# Side-chain edits in a minibinder against 6-carboxy-5,6,7,8-tetrahydropterin synthase

The site on this Lactobacillus enzyme posed a problem of mixed chemistry: a largely helical surface interleaved hydrophobic side chains with amides and charges. A binder had to cover the former without leaving the latter buried and unpaired. All structures and binding effects described here were inferred by computation, not observed.

Target sequence: MEKGRGSYKIISFLNAFTTFRMGNHIGSRNANTFEITCYIQTTKNFVTFSELEDAVNNVVRSLTDKDLNMLPKFANKDFSVEILTEYLAVMINNELFVNGNRLVKIEVAQSPTKIFCLDFE

Starting binder: SEEEEEEEIRELQYEIKLLMKKFMDKHMDEYSFEDKMRMFEIMLEVLEALEENGKDGIDDAIDLVDELMEDADPDFKDLLRKVKKVLRRYRR

Co-folded model of the target and the binder:
Amino acid sequence: MEKGRGSYKIISFLNAFTTFRMGNHIGSRNANTFEITCYIQTTKNFVTFSELEDAVNNVVRSLTDKDLNMLPKFANKDFSVEILTEYLAVMINNELFVNGNRLVKIEVAQSPTKIFCLDFE
Amino acid sequence: SEEEEEEEIRELQYEIKLLMKKFMDKHMDEYSFEDKMRMFEIMLEVLEALEENGKDGIDDAIDLVDELMEDADPDFKDLLRKVKKVLRRYRR
Repeated sequence: MEKGRGSYKIISFLNAFTTFRMGNHIGSRNANTFEITCYIQTTKNFVTFSELEDAVNNVVRSLTDKDLNMLPKFANKDFSVEILTEYLAVMINNELFVNGNRLVKIEVAQSPTKIFCLDFE
Repeated sequence: SEEEEEEEIRELQYEIKLLMKKFMDKHMDEYSFEDKMRMFEIMLEVLEALEENGKDGIDDAIDLVDELMEDADPDFKDLLRKVKKVLRRYRR
């Protein structure tokens, strides 16, 4: 594949709630700030950071301030950062693809020391 | 002309990108993560062949699409048929 020059790095923050579940017990609702780092390549000669930020943030805003365990796409699941990361990867790549961009790596930090990473190169 | 061929290839690539966008918007929840990422990879292969080879890459893209249609489920096969139809429209 002919690629653009280098990779672009976009960082965004998702403020969302999770509700811990253990068997039949519904635990406390927790507020989270997930740090989402996207590494993006383009096939175009020129792309702006605004274009890339818009694609990422359109997805992030769709989840902001929601309880992720209660969303239909995560319903009946043991929510995990891995599942969130997979969902974000597909949704962000879908937003990027129409403009000739692609997600090549994504990192989702549950906390500064607990980070799940997917690499698509 | 070379400029006219380049513009036609960009138009072809754009049509394929729109087809993929519409497909994902409609069917995203119906496929596994791995299948969706593979579908993106497939479409990127098609787009790359066109970028590198222009119209000479169309037959290779059609061959890839035909191979994939043999085992595709009905919804993905419908996408692939639409992609093939667009590719044929731009074939020499």

The 92-residue binder faced the target with helices 1 and 2. Each mutant was made from, and compared with, the best design so far, called the template.

## Methionine 37 to threonine

The binder's Met37, in helix 2, rested on the target's Phe120. After this edit, the binder was predicted to bind more loosely. The complex could not be modelled reliably; short, β-branched threonine may have lacked both reach and helical preference.

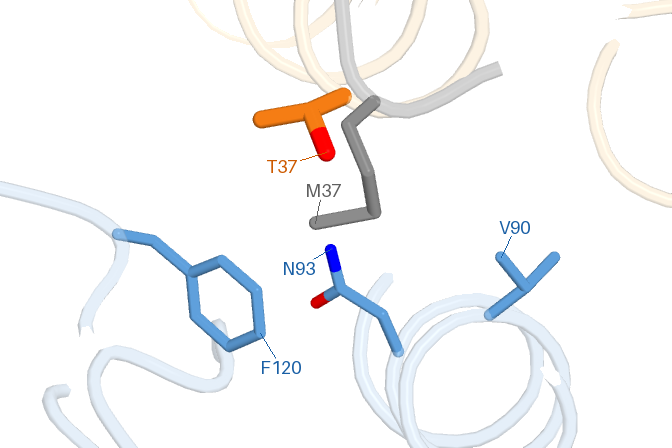
Methionine 37 to threonine, with the old side chain gray, the new one orange and target Val90, Asn93 and Phe120 blue. The close-ups each come from a single predicted structure, whose polar contacts are dashed; the discussion ignores those that don't recur across predictions.

## Lysine 36 to arginine and glutamate 48 to arginine

In helix 2, Lys36 lay against target Val90, while Glu48 hydrogen-bonded to the backbone of target Met1. The pair's predicted effect was to weaken binding greatly. No dependable binding geometry emerged, and neither edit could be blamed individually.

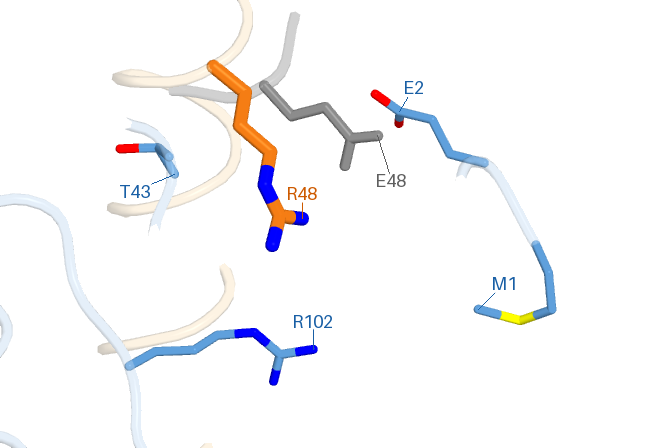
Glutamate 48 to arginine, with target Met1, Glu2, Thr43 and Arg102.

## Lysine 21 to leucine

Lys21, in helix 1, touched target Val98. With leucine introduced, the computed verdict was impaired binding. Leu21 met target Asn94 and Val98, and small contacts appeared elsewhere, but the binder's Met24 and Asp25 lost Asn94 and its Glu48 lost Met1. A purely hydrophobic side chain may have disturbed the polar surroundings of Asn94.

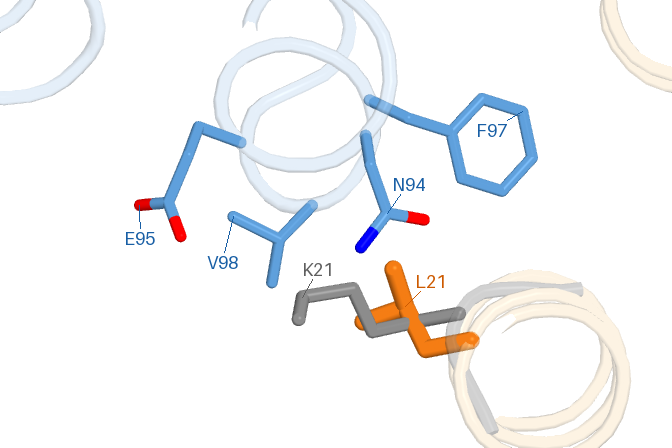
Lysine 21 to leucine, with target Asn94, Glu95, Phe97 and Val98.

## Glutamate 52 to aspartate

Glu52, in helix 2, had no persistent partner on the target. In short, binding was likely unchanged. Asp52 also lacked a partner. The binder's Glu48 lost its hydrogen bond to target Met1, suggesting that this bond contributed little.

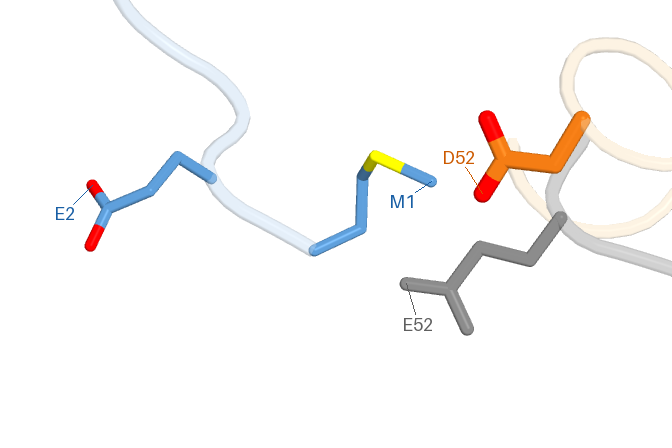
Glutamate 52 to aspartate, with target Met1 and Glu2.

## Leucine 44 to arginine

Leu44, in helix 2, contacted target Phe97 and Arg102. The arginine mutant was expected to bind more avidly than the template, and replaced it. Arg44 lay against target Arg102 despite their like charges and no longer touched Phe97; binder Glu48 again lost its hydrogen bond. These contacts did not explain the gain, although a flexible, polar side chain may have suited this edge of the site.

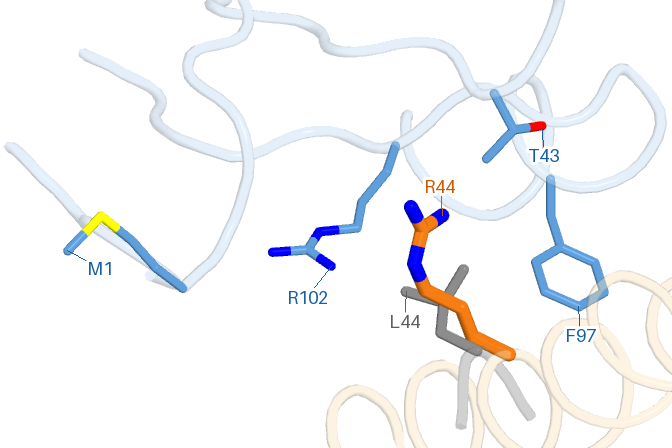
Leucine 44 to arginine, with target Met1, Thr43, Phe97 and Arg102.

## Phenylalanine 40 to tryptophan

Phe40, in helix 2, covered target Asn93, Asn94 and Phe97. After the edit, the binder was predicted to bind tighter, and tryptophan was carried forward. Trp40 kept those partners and added target Val90. Its broader ring probably covered the helix more fully, outweighing binder Lys21's loss of contact with target Val98 and of a salt bridge to Glu95.

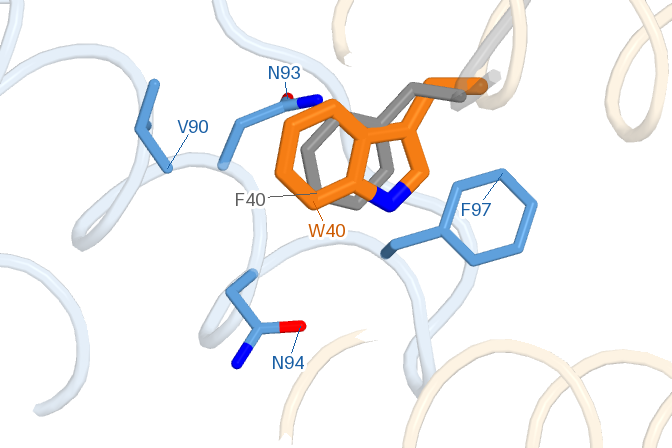
Phenylalanine 40 to tryptophan, with target Val90, Asn93, Asn94 and Phe97.

## Tyrosine 14 to glutamine

Tyr14, in helix 1, only grazed target Val98. The edit left predicted binding essentially as it was and was not retained. Gln14 hydrogen-bonded to the Val98 backbone, but such a peripheral bond may have offered little over bonding to water.

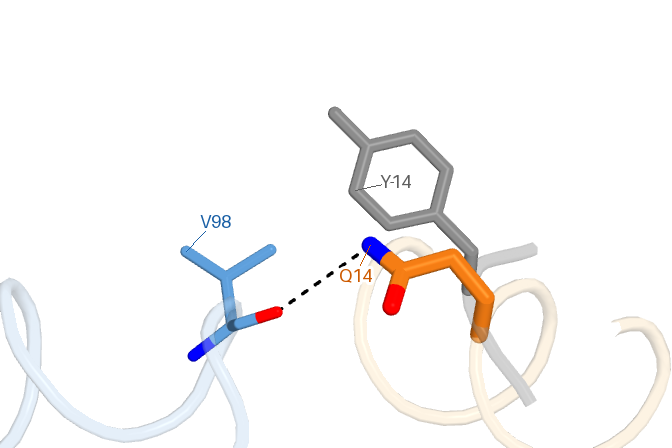
Tyrosine 14 to glutamine, with target Val98.

## Arginine 44 to isoleucine

The template's Arg44 adjoined target Arg102, placing positive charges together. With isoleucine introduced, the computed verdict was severe impairment. Ile44 still touched Arg102, so removing the like charge was not enough. As with leucine, a hydrophobic side chain seemed ill suited here, and β-branching may also have strained helix 2.

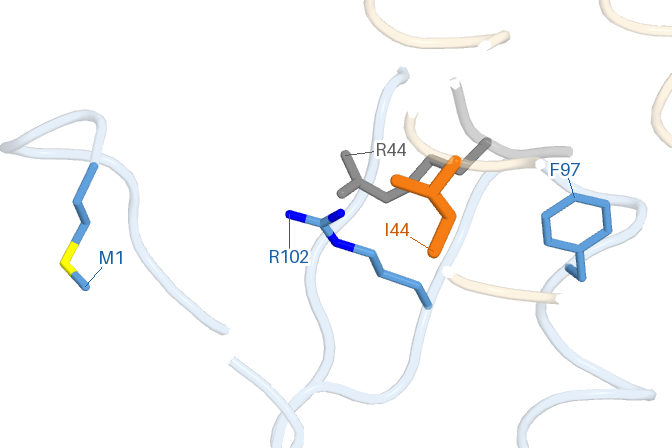
Arginine 44 to isoleucine, with target Met1, Phe97 and Arg102.

## Arginine 44 to glutamine

This edit also replaced the arginine beside target Arg102. In short, binding was likely better, and the mutant became the template. Gln44 kept the Arg102 contact, and binder Lys21 regained target Val98. Glutamine plausibly preserved arginine's polarity and flexibility without its repulsion, consistent with all the residues tried here.

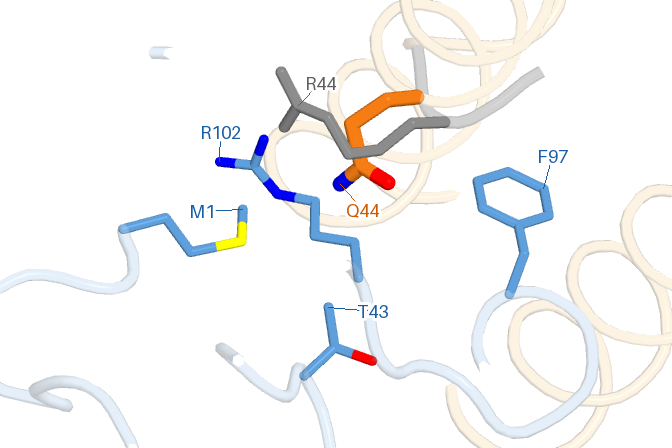
Arginine 44 to glutamine, with target Met1, Thr43, Phe97 and Arg102.

## Asparagine 53 to glutamine

Asn53, in helix 2, made no lasting contact with the target. The mutant was expected to bind about as well as the template, which was kept. Gln53 likewise found no partner, so the longer amide presumably had nothing to act on.

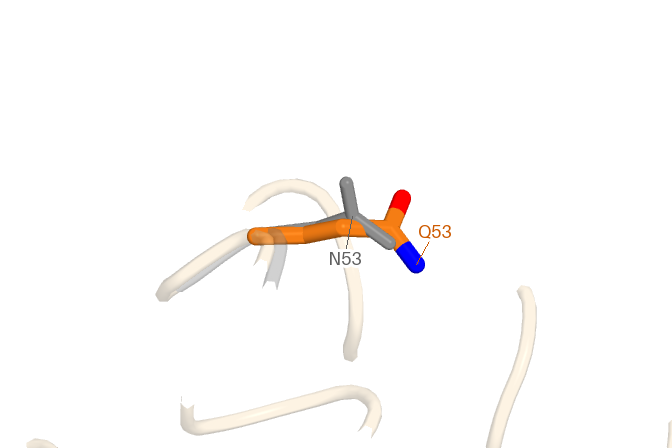
Asparagine 53 to glutamine, with no target residue close enough to be drawn.

## Phenylalanine 33 to leucine and glutamate 48 to tyrosine

In helix 2, Phe33 nestled among target Glu86, Val90, Leu118 and Phe120, whereas Glu48 now had no regular partner. After both edits, the binder was predicted to bind far more loosely. Leu33 lost Val90 and Leu118, while Tyr48 touched target Thr43 and binder Gln44 hydrogen-bonded to target Arg102. An underfilled hydrophobic patch was a plausible cause, but neither edit was tested alone.

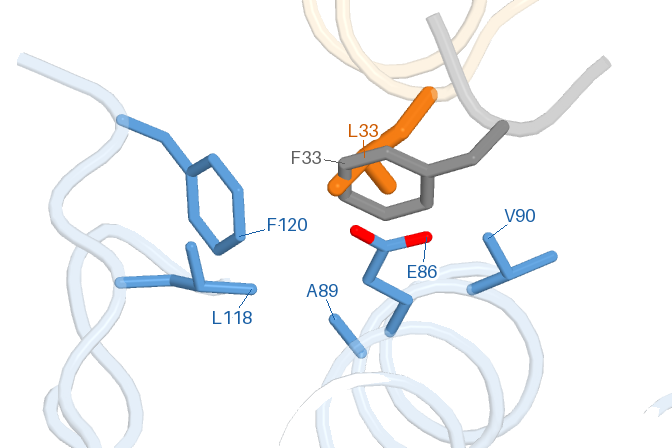
Phenylalanine 33 to leucine, with target Glu86, Ala89, Val90, Leu118 and Phe120.

## Lysine 21 to methionine

The template's Lys21 leaned on target Val98. Methionine sharply weakened predicted binding. Met21 kept that contact, and binder Tyr14 and Met24 gained others, but binder Trp40 lost target Val90 and Asn93, and binder Met28 lost Asn94. Together with the leucine mutant, this suggested that lysine's charged tip, which paired with target Glu95 in some models, helped seat the binder.

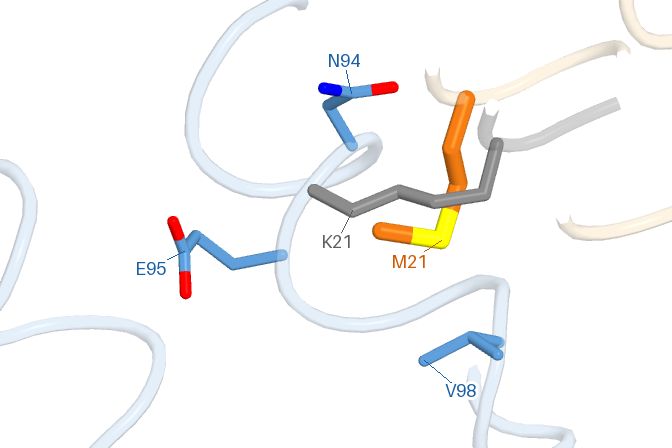
Lysine 21 to methionine, with target Asn94, Glu95 and Val98.

## Aspartate 29 to lysine

Asp29, in helix 1, formed a salt bridge with target Lys73. With the charge reversed, the computed verdict was severe impairment. Lys29 had no stable partner; an attraction had probably become a repulsion.

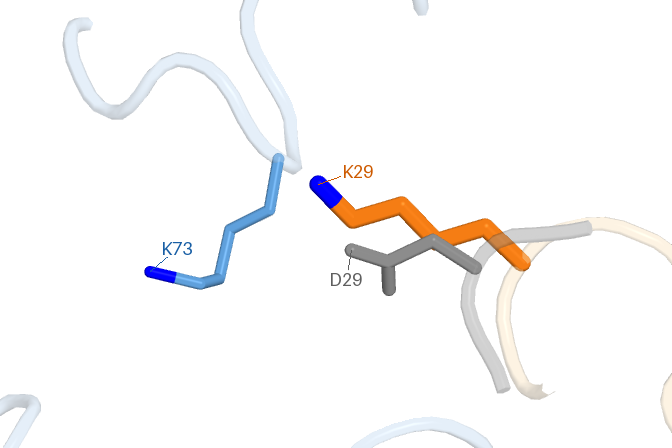
Aspartate 29 to lysine, with target Lys73.

## Lysine 36 to glutamate

Lys36, in helix 2, lay across target Val90. In short, binding was likely much worse. Glu36 kept Val90 and formed a salt bridge with target Lys73, and binder Lys21 paired with target Glu95. Binder Met28 exchanged target Asn94 for Lys73 and Tyr87, while binder Met43 lost Phe97. The new ion pairs may have come at the expense of central packing.

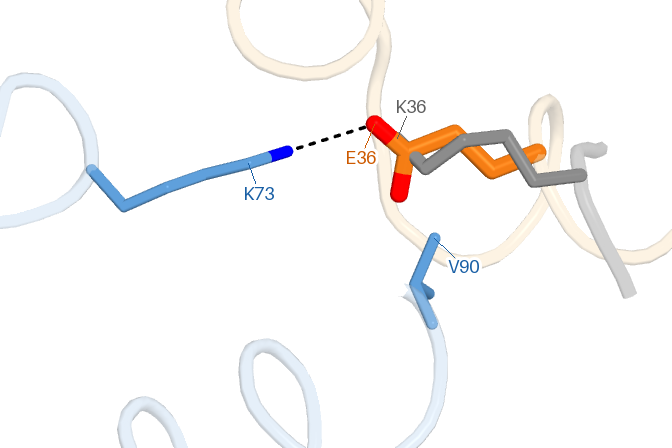
Lysine 36 to glutamate, with target Lys73 and Val90.

## Leucine 47 to tryptophan

Leu47, in helix 2, abutted target Phe97. The mutant was expected to bind far less avidly than the template. Trp47 touched target Phe97, Val98 and Gly100 and hydrogen-bonded to the Phe97 backbone, but the binder shifted. Although its Lys17 paired with target Glu95, its Met20, Lys21 and Asp25 lost Phe97, Val98 and Asn94, respectively. The ring was probably too bulky for the original arrangement.

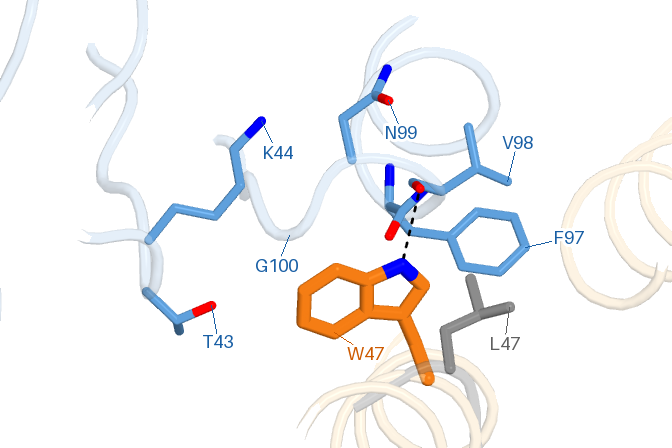
Leucine 47 to tryptophan, with the old binder overlaid on the new pose beside target Phe97, Val98, Asn99 and Gly100.

## Lysine 17 to arginine and methionine 37 to phenylalanine

Lys17, in helix 1, touched target Val98, and Met37, in helix 2, touched target Phe120. After both edits, the binder was predicted to bind tighter, and both were carried forward. Arg17 spread over target Phe97, Val98 and Gly100; Phe37 covered target Ala89, Val90, Asn93 and Phe120; and binder Lys21 formed a salt bridge with target Glu95. Both larger side chains plausibly improved coverage, but their contributions could not be separated.

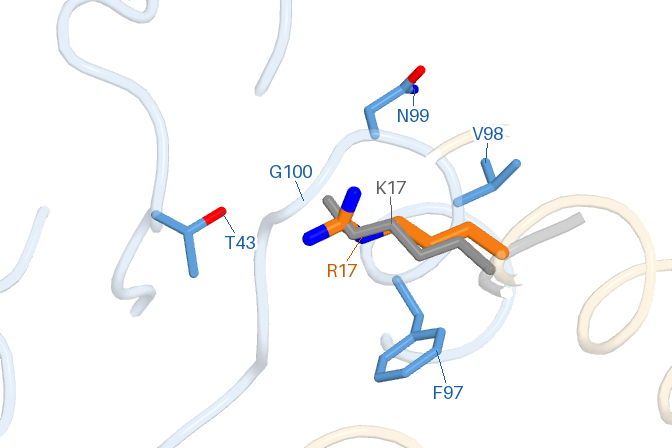
Lysine 17 to arginine, with target Thr43, Phe97, Val98, Asn99 and Gly100.

## Aspartate 71 to threonine

Asp71, in helix 3, did not engage the target. The edit left predicted binding about as it was and was not retained. Thr71 was similarly remote, which probably accounted for the result.

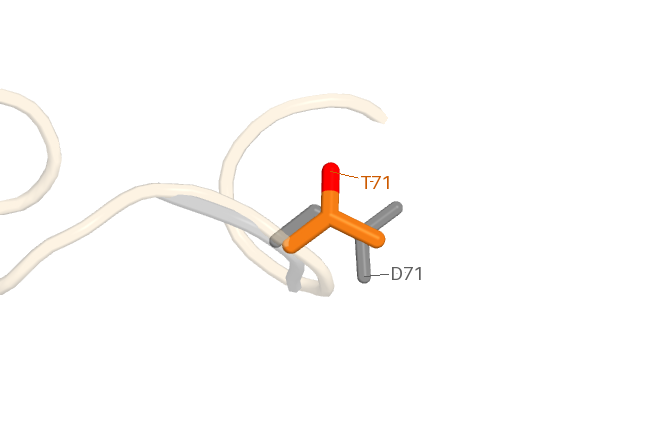
Aspartate 71 to threonine, with no target residue close enough to be drawn.

## The resulting design

The best design overall carried lysine 17 to arginine, methionine 37 to phenylalanine, phenylalanine 40 to tryptophan and leucine 44 to glutamine. It was predicted to bind far better than the starting binder, with a confidently modelled interface.

Final binder: SEEEEEEEIRELQYEIRLLMKKFMDKHMDEYSFEDKFRMWEIMQEVLEALEENGKDGIDDAIDLVDELMEDADPDFKDLLRKVKKVLRRYRR

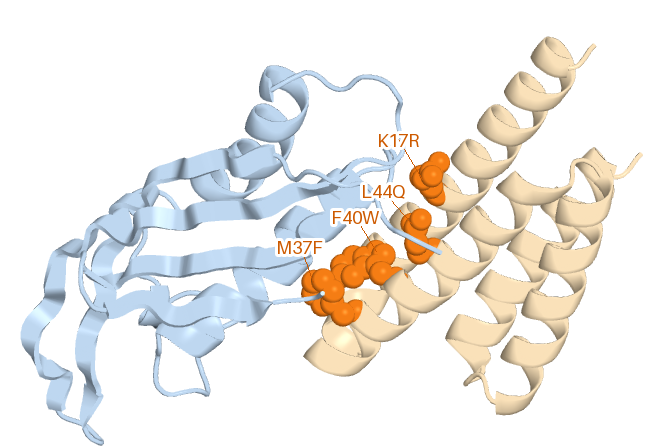
The final complex, with the target pale blue, the binder pale orange and side chains that differ from the start as orange spheres.

## What the predictions favored at this site

The predictions favored aromatic side chains along helix 2: Trp40 over target Val90, Asn93, Asn94 and Phe97, with Phe33 and Phe37 around target Val90 and Phe120, although the evidence for those phenylalanines came from paired edits. Binder Met20, Met43 and Leu47 surrounded target Phe97, accompanied by Arg17, which was also introduced only in a pair.

Around this core, they favored polar residues: binder Asp29 opposite target Lys73, Lys21 by target Glu95 and Val98, and Asp25 bonded to target Asn94. Neutral glutamine was preferred at binder position 44, although it kept no steady target contact in the final model.

The models argued against hydrophobic replacements at binder positions 21 and 44, charge reversal at 29 or 36, threonine at 37 and tryptophan at 47. A new salt bridge or hydrogen bond did not improve predicted binding when existing packing was lost.